# Designing a minibinder against an amidohydrolase-related protein

How can a small protein grip a helical surface where leucines and alanines lie among long, charged side chains? It must shield the nonpolar patches from water without leaving nearby charges buried and unpaired. This is the problem facing an 84-residue minibinder against an amidohydrolase-related domain-containing protein from the Terrabacteria group. All structures and binding outcomes here are computed rather than measured.

Target sequence: MQKIFDSHFHIIDPAFPLIENNGFLPAPYTTEQYLTQLQELGLTATGGAVVSGSFQGNDQTYFEPVLKALGKNFVGITQLPTDTTDQAIRRLDGIGIKGIRFNFYRGLGTPLADVQTLARRVYDLCGWQTEFYLNLATADPALLKLILALPKVSIDHLGMAKVANDDLKRLLAAGIPLRLTGFGRVAYSRAELTALIPGLYQENPDGLIFGSDLPGTRAKYSFTMADVDLVAEALHHDPKAIEKVLRSNGENWYL

Starting binder: KKKYTFFDLLMFVLDGGFSSALDRARRGESSDDLADEIASRFARDRDISSSEKKIMRKRLAFFFDLFFGDDGSSFFDDFRRRSQ

Here is the predicted structure of the unmutated complex.
Amino acid sequence: MQKIFDSHFHIIDPAFPLIENNGFLPAPYTTEQYLTQLQELGLTATGGAVVSGSFQGNDQTYFEPVLKALGKNFVGITQLPTDTTDQAIRRLDGIGIKGIRFNFYRGLGTPLADVQTLARRVYDLCGWQTEFYLNLATADPALLKLILALPKVSIDHLGMAKVANDDLKRLLAAGIPLRLTGFGRVAYSRAELTALIPGLYQENPDGLIFGSDLPGTRAKYSFTMADVDLVAEALHHDPKAIEKVLRSNGENWYL
Amino acid sequence: KKKYTFFDLLMFVLDGGFSSALDRARRGESSDDLADEIASRFARDRDISSSEKKIMRKRLAFFFDLFFGDDGSSFFDDFRRRSQ
């Protein structure tokens, strides 16, 4: 069984409120289904981060039973209105929430000043990180300046779109982790990822953080063991590098 | 021990710890050279590892390239006001 830290997966429990997104309501994907699927793939999660999707809206109550079932090494990454109170943030921290996510991939709804203020508040109060879901190829320079200014920040899914290798390396060199996730969704083929990963790892061995993005409802293909195998191949089967990218980098960042 | 973040380094720049850096960057001095000098000054009296300093230096250089490649002066003003 390959051990991973799964930095990015979703739980879709219909016992809790769900919101349609463009007329689509995702199929259920419970904690039990997640753990069963990992075992069928030959994977054991030593920890992870469950991330809210748009389908959870502003109701984050599903986190408490999910994180309790998963255990201490699992954290939640939520989404919050910018006027969320300090007391509410501290309460969420108490149940295992350790970060917030901003979605800039499908639009720019929240003013950047409000994003900056909330991101700094959650960090100052509870040490939470901020995650950015964005298209790195078209990202507004003002958003990139904001990201560089935040105390603890990471970028989802390698920034989704293809950019120059040196742009990704510069983010890593600046201490901004790139989550190596979204394998059926990012603009890179498996062959392109295999070629890309060695240079990124060499630039910052601590900066690549693996995740499954399960259940992968919007992916071209489901996350499989082939996506884990490409990481191992790209790292030339070096057991230390594999352990860092698949497991310990995530543990160090989130725990 | 106090943990320093990139925000602490930015406040060091903005609060006059290295106030001439903005003028020098506007005159076209290298972002890498300015960031190296500033990060070295910041780390001199602080418990910051060499690996942390290297990251801070590279992040500051990147920040300067983005800032002075566009008109980013209002960003610094807004950032500073909200930090108070």

Each round mutates the best design so far and is compared with it. Mutations always belong to the binder.

## Round 1

Binder Leu10, in helix 1, rests on target Ala149, and Asp65, in helix 4, forms a salt bridge with target Arg170. What follows from p.Leu10Gln and p.Asp65Val?

Result: The pair is predicted to be strongly deleterious. The binder shifts, Gln10 only grazes Ala149, and Val65 touches Arg170 without pairing its charge. Either loss could be responsible.

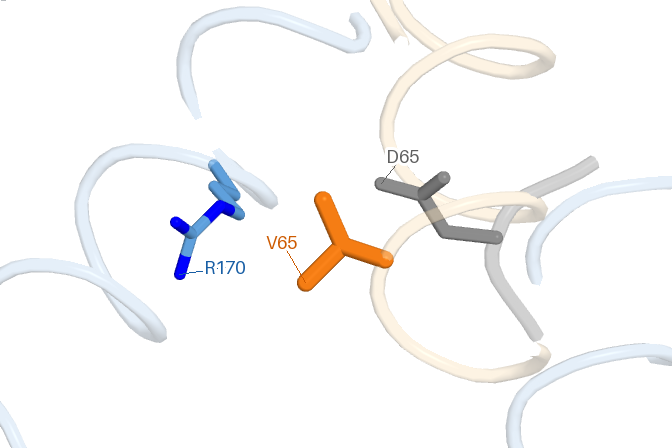
The p.Asp65Val mutation beside target Arg170, with old side chains in gray, new ones in orange and target residues in blue. Each close-up shows one of several predicted models, with close polar atoms joined by dashes; the text follows the consensus of the predictions, so the two can differ.

## Round 2

Binder Phe6 covers target Leu148 and Ala149, while Phe75, in helix 5, meets target Leu146. How do p.Phe6Tyr and p.Phe75Leu fare?

Result: The variant ranks far lower. Tyr6 hardly reaches either partner, and Leu75 lies against target Ala137. A hydroxyl may suit the nonpolar patch poorly, though neither mutation is isolated.

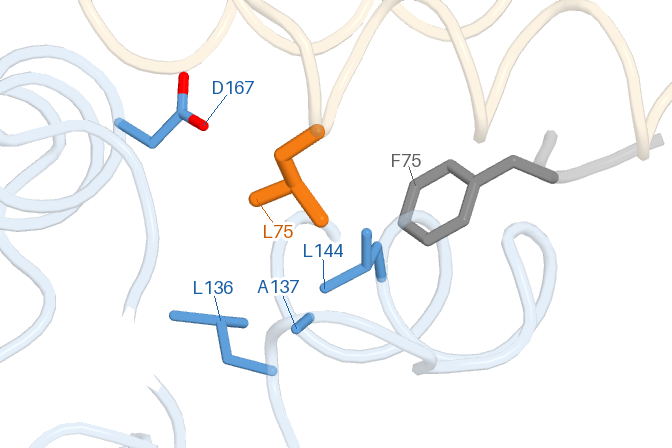
The p.Phe75Leu mutation near target Leu136, Ala137, Leu144 and Asp167, with the old binder laid onto the new pose.

## Round 3

In helix 4, binder Phe63 leans on target Leu148 and Phe67 brushes target Lys145. What do p.Phe63Leu and p.Phe67Arg do?

Result: They are expected to reduce affinity. Leu63 contacts both target residues, and Arg67 makes a hydrogen bond involving backbone with Lys145. The lost rings or neighboring positive charges may outweigh these gains.

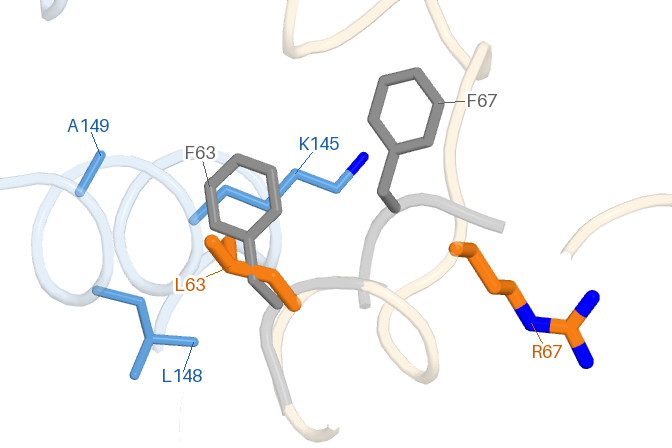
The p.Phe63Leu and p.Phe67Arg mutations with target Lys145, Leu148 and Ala149.

## Round 4

Binder Lys2, in the N-terminal loop, has no steady partner, and Phe67 brushes target Lys145. What comes of p.Lys2Arg and p.Phe67Leu?

Result: The pair is predicted to be beneficial, and both mutations are carried forward. Arg2 skims target Tyr123 and Leu67 skims Lys145, contacts too faint to explain the gain.

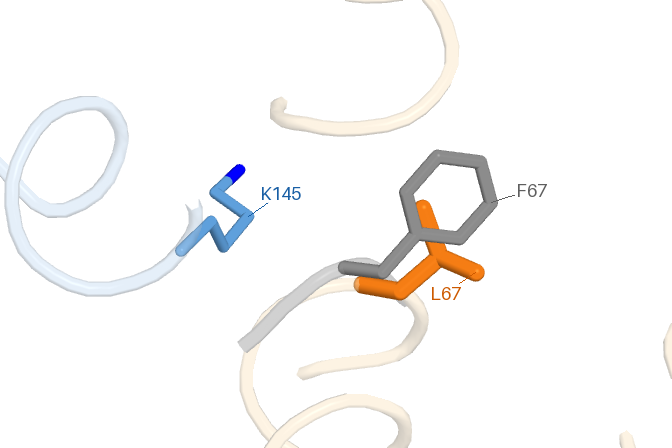
The p.Phe67Leu mutation beside target Lys145.

## Round 5

In helix 4, binder Ile55 lightly touches target Ala173, Ala174 and Gly175, and Lys58 rests on Ala173. How does the design respond to p.Ile55Pro and p.Lys58Gly?

Result: The calculation strongly disfavors the variant and finds no reliable pose. Proline and glycine both tend to destabilize helices, which is a plausible cause.

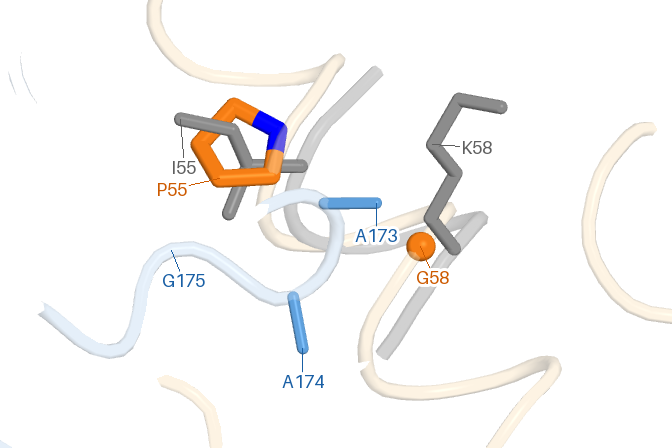
The p.Ile55Pro and p.Lys58Gly mutations with target Ala173, Ala174 and Gly175.

## Round 6

Binder Phe7 lies against target Arg120, and Phe62 spans target Leu148, Arg170 and Leu171. Where do p.Phe7Tyr and p.Phe62Arg lead?

Result: Predicted binding is much weaker, and the binder's placement becomes uncertain. Arg62 would put a positive charge between leucines and beside another arginine, although Tyr7 may contribute too.

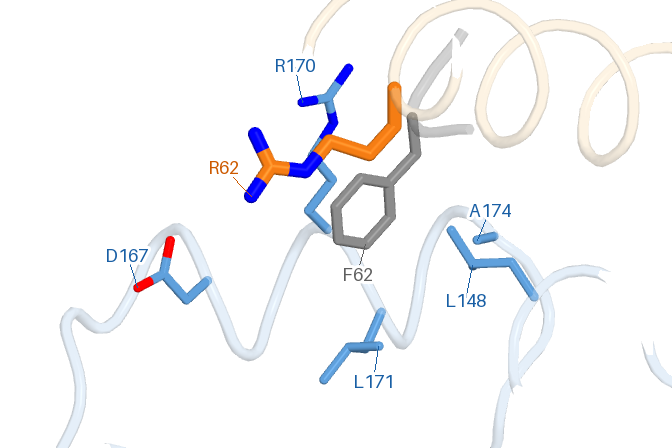
The p.Phe62Arg mutation laid onto the earlier pose, near target Leu148, Arg170 and Leu171.

## Round 7

Binder Asp65 pairs with target Arg170, and Phe75 now rests on target Lys145. What is the effect of p.Asp65Asn and p.Phe75Met?

Result: The design ranks lower. In a shifted pose, Asn65 still touches Arg170, while Met75 leaves Lys145 and only grazes Arg170. Asparagine keeps aspartate's shape without its charge, so the missing salt bridge is one possible cause.

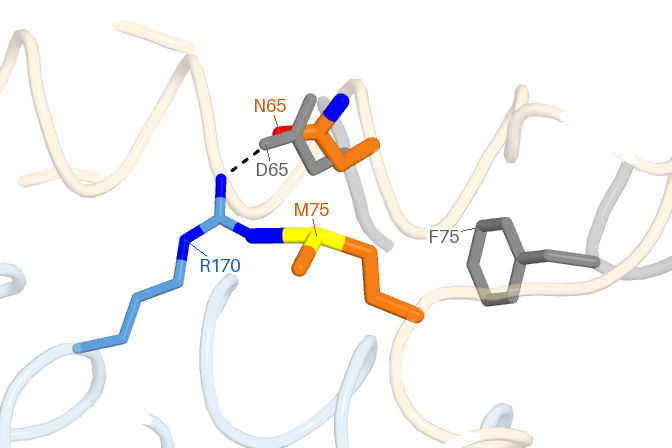
The p.Phe75Met and p.Asp65Asn mutations near target Arg170, with the old binder laid onto the new pose.

## Round 8

Binder Phe62 sits among target Leu148, Arg170 and Leu171, and Phe75 on target Lys145. What happens with p.Phe62Leu and p.Phe75Ile?

Result: The mutations are predicted to be deleterious. Leu62 keeps the same partners, but the pose shifts and Ile75 moves to target Leu136, Val163 and Asp167. These smaller side chains may fill the original interface less well.

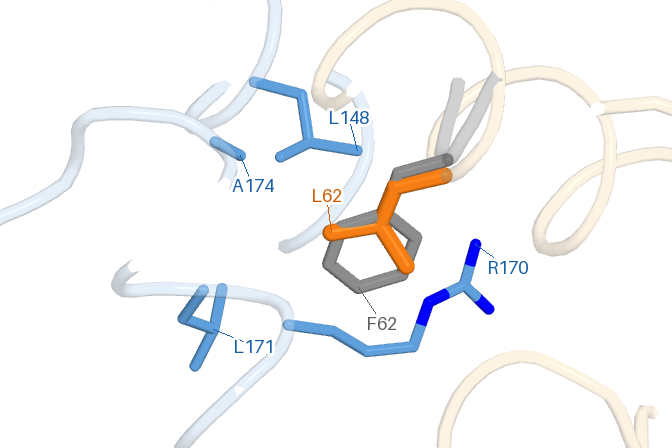
The p.Phe62Leu mutation among target Leu148, Arg170, Leu171 and Ala174.

## Round 9

Binder Phe6 covers target Leu148 and Ala149, and Phe63 contacts target Lys145 and Leu148. How do p.Phe6Arg and p.Phe63Ala compare?

Result: A large drop in affinity is expected. The binder shifts, leaving Arg6 just touching target Pro151 and Ala63 just touching Leu148. Removing two rings from Leu148 probably sacrifices much hydrophobic burial.

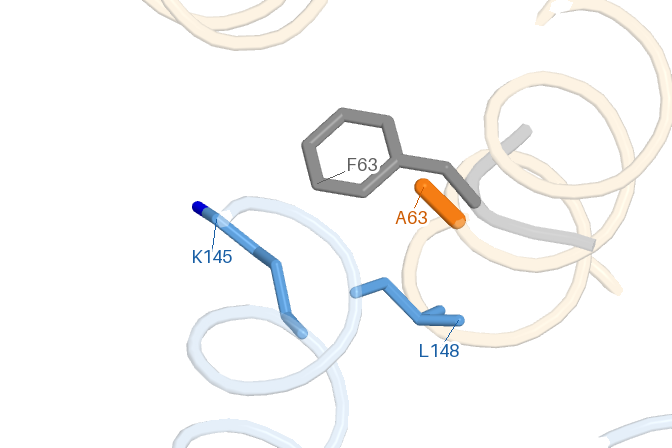
The p.Phe63Ala mutation beside target Lys145 and Leu148.

## Round 10

Binder Ile55 skims target Ala173 through Gly175, and Phe75 leans on target Lys145. What do p.Ile55Leu and p.Phe75Leu bring?

Result: This variant is predicted to bind far more weakly. The pose changes, Leu55 settles on Gly175, and Leu75 has no steady partner. Leu75 also appeared in round 2, which makes it a suspect without proving the case.

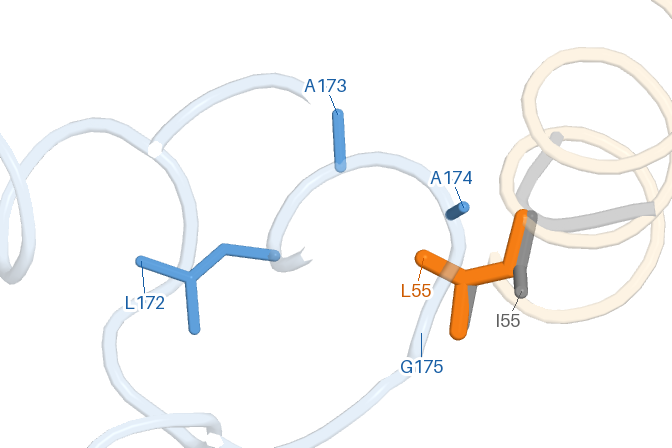
The p.Ile55Leu mutation beside target Leu172 through Gly175.

## Round 11

Binder Tyr4, in the N-terminal loop, makes no lasting contact, and Ile55 skims target Ala173 through Gly175. What follows from p.Tyr4Asp and p.Ile55Val?

Result: The calculation favors the pair, and both are carried forward. Asp4 forms a salt bridge with target Arg120 and touches Pro151, while Val55 packs against Ala174. Binder Arg2 gains hydrogen bonds to the backbone of target Tyr123 and Asp124, though binder Thr5 loses its contacts. An anchored loop and a closer fit at position 55 could both help.

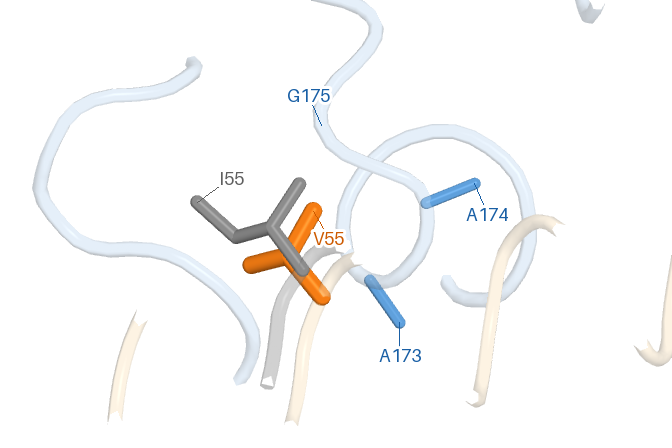
The p.Ile55Val mutation beside target Ala173, Ala174 and Gly175.

## Round 12

Binder Leu67 now packs against target Lys145, which also forms a salt bridge with Asp70 in a binder loop. How do p.Leu67Ile and p.Asp70Thr fare?

Result: They are predicted to be neutral and are not kept. Ile67 preserves the packing, while Thr70 loses contact. The salt bridge may be worth little, perhaps because water competes for it.

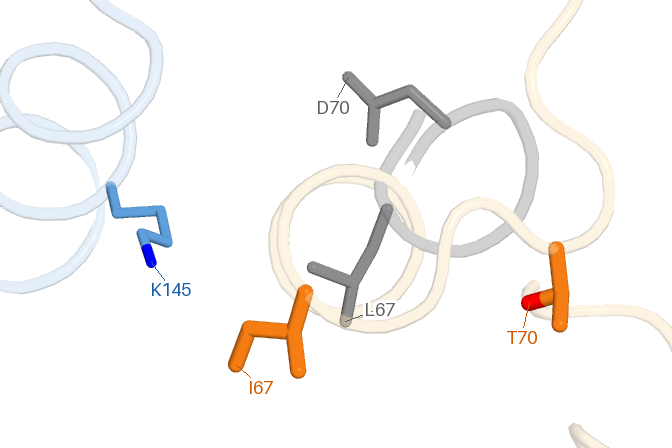
The p.Asp70Thr and p.Leu67Ile mutations near target Lys145, with the old binder laid onto the new pose.

## Round 13

Binder Lys58 rests on target Ala173, and Phe75 on target Lys145. What comes of p.Lys58Ser and p.Phe75Trp?

Result: The variant ranks about the same and is set aside. Ser58 still reaches Ala173, and Trp75 keeps Lys145 while adding target Ala149. A broad ring may preserve packing that the nonaromatic replacements lost.

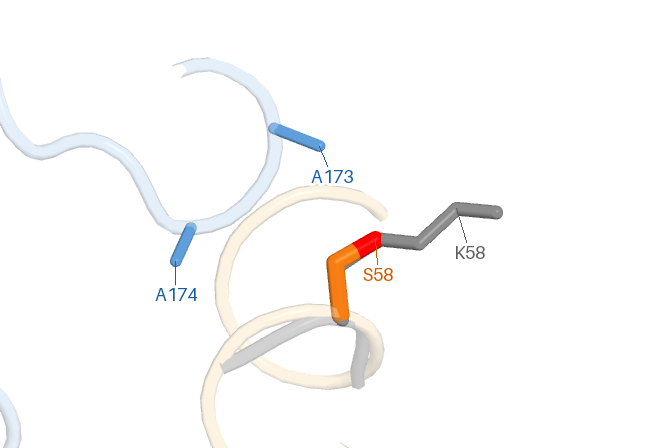
The p.Lys58Ser mutation beside target Ala173 and Ala174.

## Round 14

Binder Lys1 brushes target Asp124, and the loop residue Gly72 has no steady partner. What is the effect of p.Lys1Arg and p.Gly72Asp?

Result: Expected affinity is essentially unchanged, so neither is kept. Arg1 remains marginal. Asp72 forms a salt bridge with target Lys145, but binder Ser83 loses its hydrogen bond to target Gln116, possibly offsetting it.

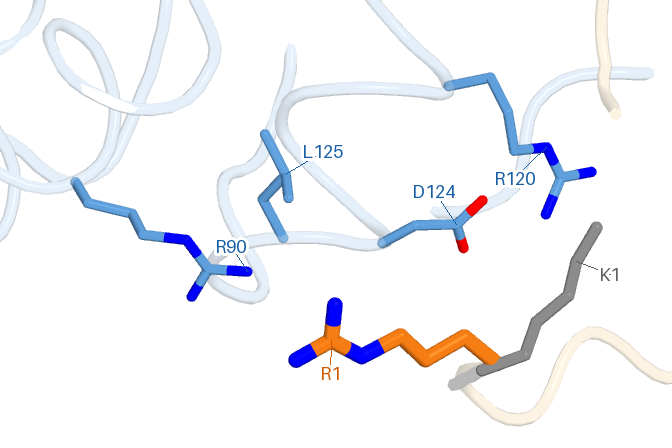
The p.Lys1Arg mutation near target Arg90, Arg120, Asp124 and Leu125.

## Round 15

Binder Lys58 contacts target Ala173, and Asp65 pairs with target Arg170. Where do p.Lys58Tyr and p.Asp65Asn lead?

Result: The design ranks far lower, with no dependable pose. Asn65 again removes a negative charge, and the tyrosine ring may crowd a spot that accepts lysine or serine.

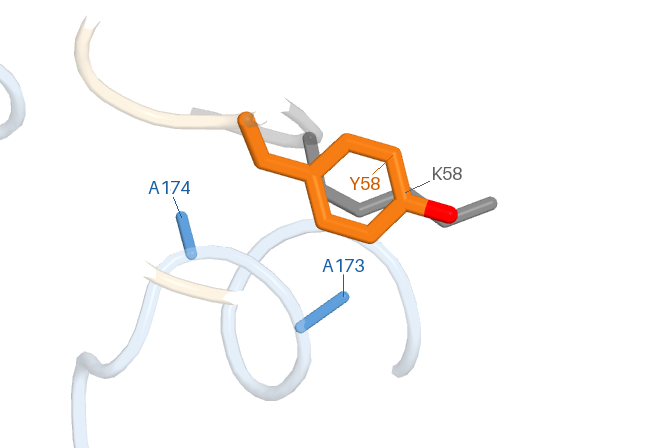
The p.Lys58Tyr mutation beside target Ala173 and Ala174.

## Round 16

Binder Arg59 hydrogen-bonds to the backbone of target Leu148, Leu150 and Ala174, while Phe79 contacts target Gln116 and Ala149. What do p.Arg59Glu and p.Phe79Met do?

Result: The pair is strongly disfavored by the calculation, which cannot place the binder with confidence. Glutamate cannot donate hydrogen bonds to backbone carbonyls as arginine does, a likely cause, though losing the Phe79 ring may also matter.

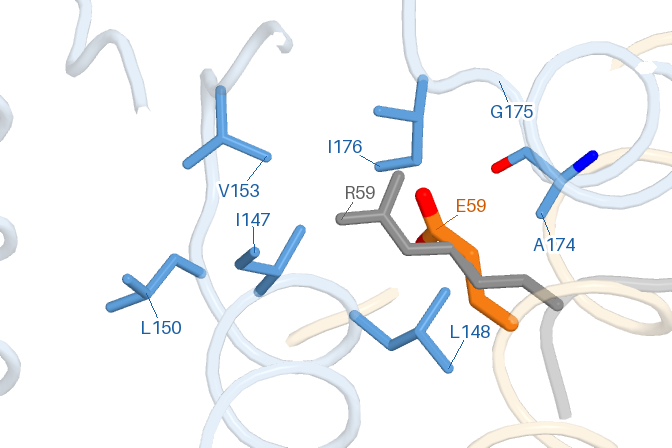
The p.Arg59Glu mutation laid onto the earlier pose, near target Leu148, Leu150 and Ala174.

## What this target wants

The best design comes from round 11 and carries p.Lys2Arg, p.Tyr4Asp, p.Ile55Val and p.Phe67Leu. It has a confidently modelled interface and is predicted to bind more tightly than the start.

Final binder: KRKDTFFDLLMFVLDGGFSSALDRARRGESSDDLADEIASRFARDRDISSSEKKVMRKRLAFFFDLLFGDDGSSFFDDFRRRSQ

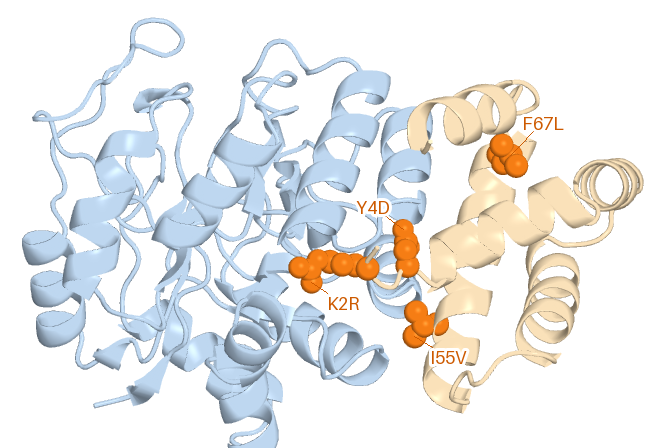
The final complex, with the target in pale blue, the binder in pale orange and side chains that differ from the start as orange spheres.

Because mutations came in pairs, each positional preference is an inference. The predictions favor binder phenylalanines at 6, 62 and 63 around target Leu148, leucine at 10 against target Ala149, and Arg59 bonding to the nearby target backbone. They favor aspartates at binder positions 4 and 65, facing target Arg120 and Arg170, with Arg2 reaching the backbone of target Tyr123 and Asp124.

Near target Lys145, the binder seems best served by an aromatic ring at 75 and leucine or isoleucine at 67, while extra salt bridges to that lysine bring no evident gain. Valine suits position 55, against target Ala174. The predictions argue against putting charges in the hydrophobic center, shrinking its rings, removing the charge at 65, reversing it at 59, or placing proline and glycine in helix 4.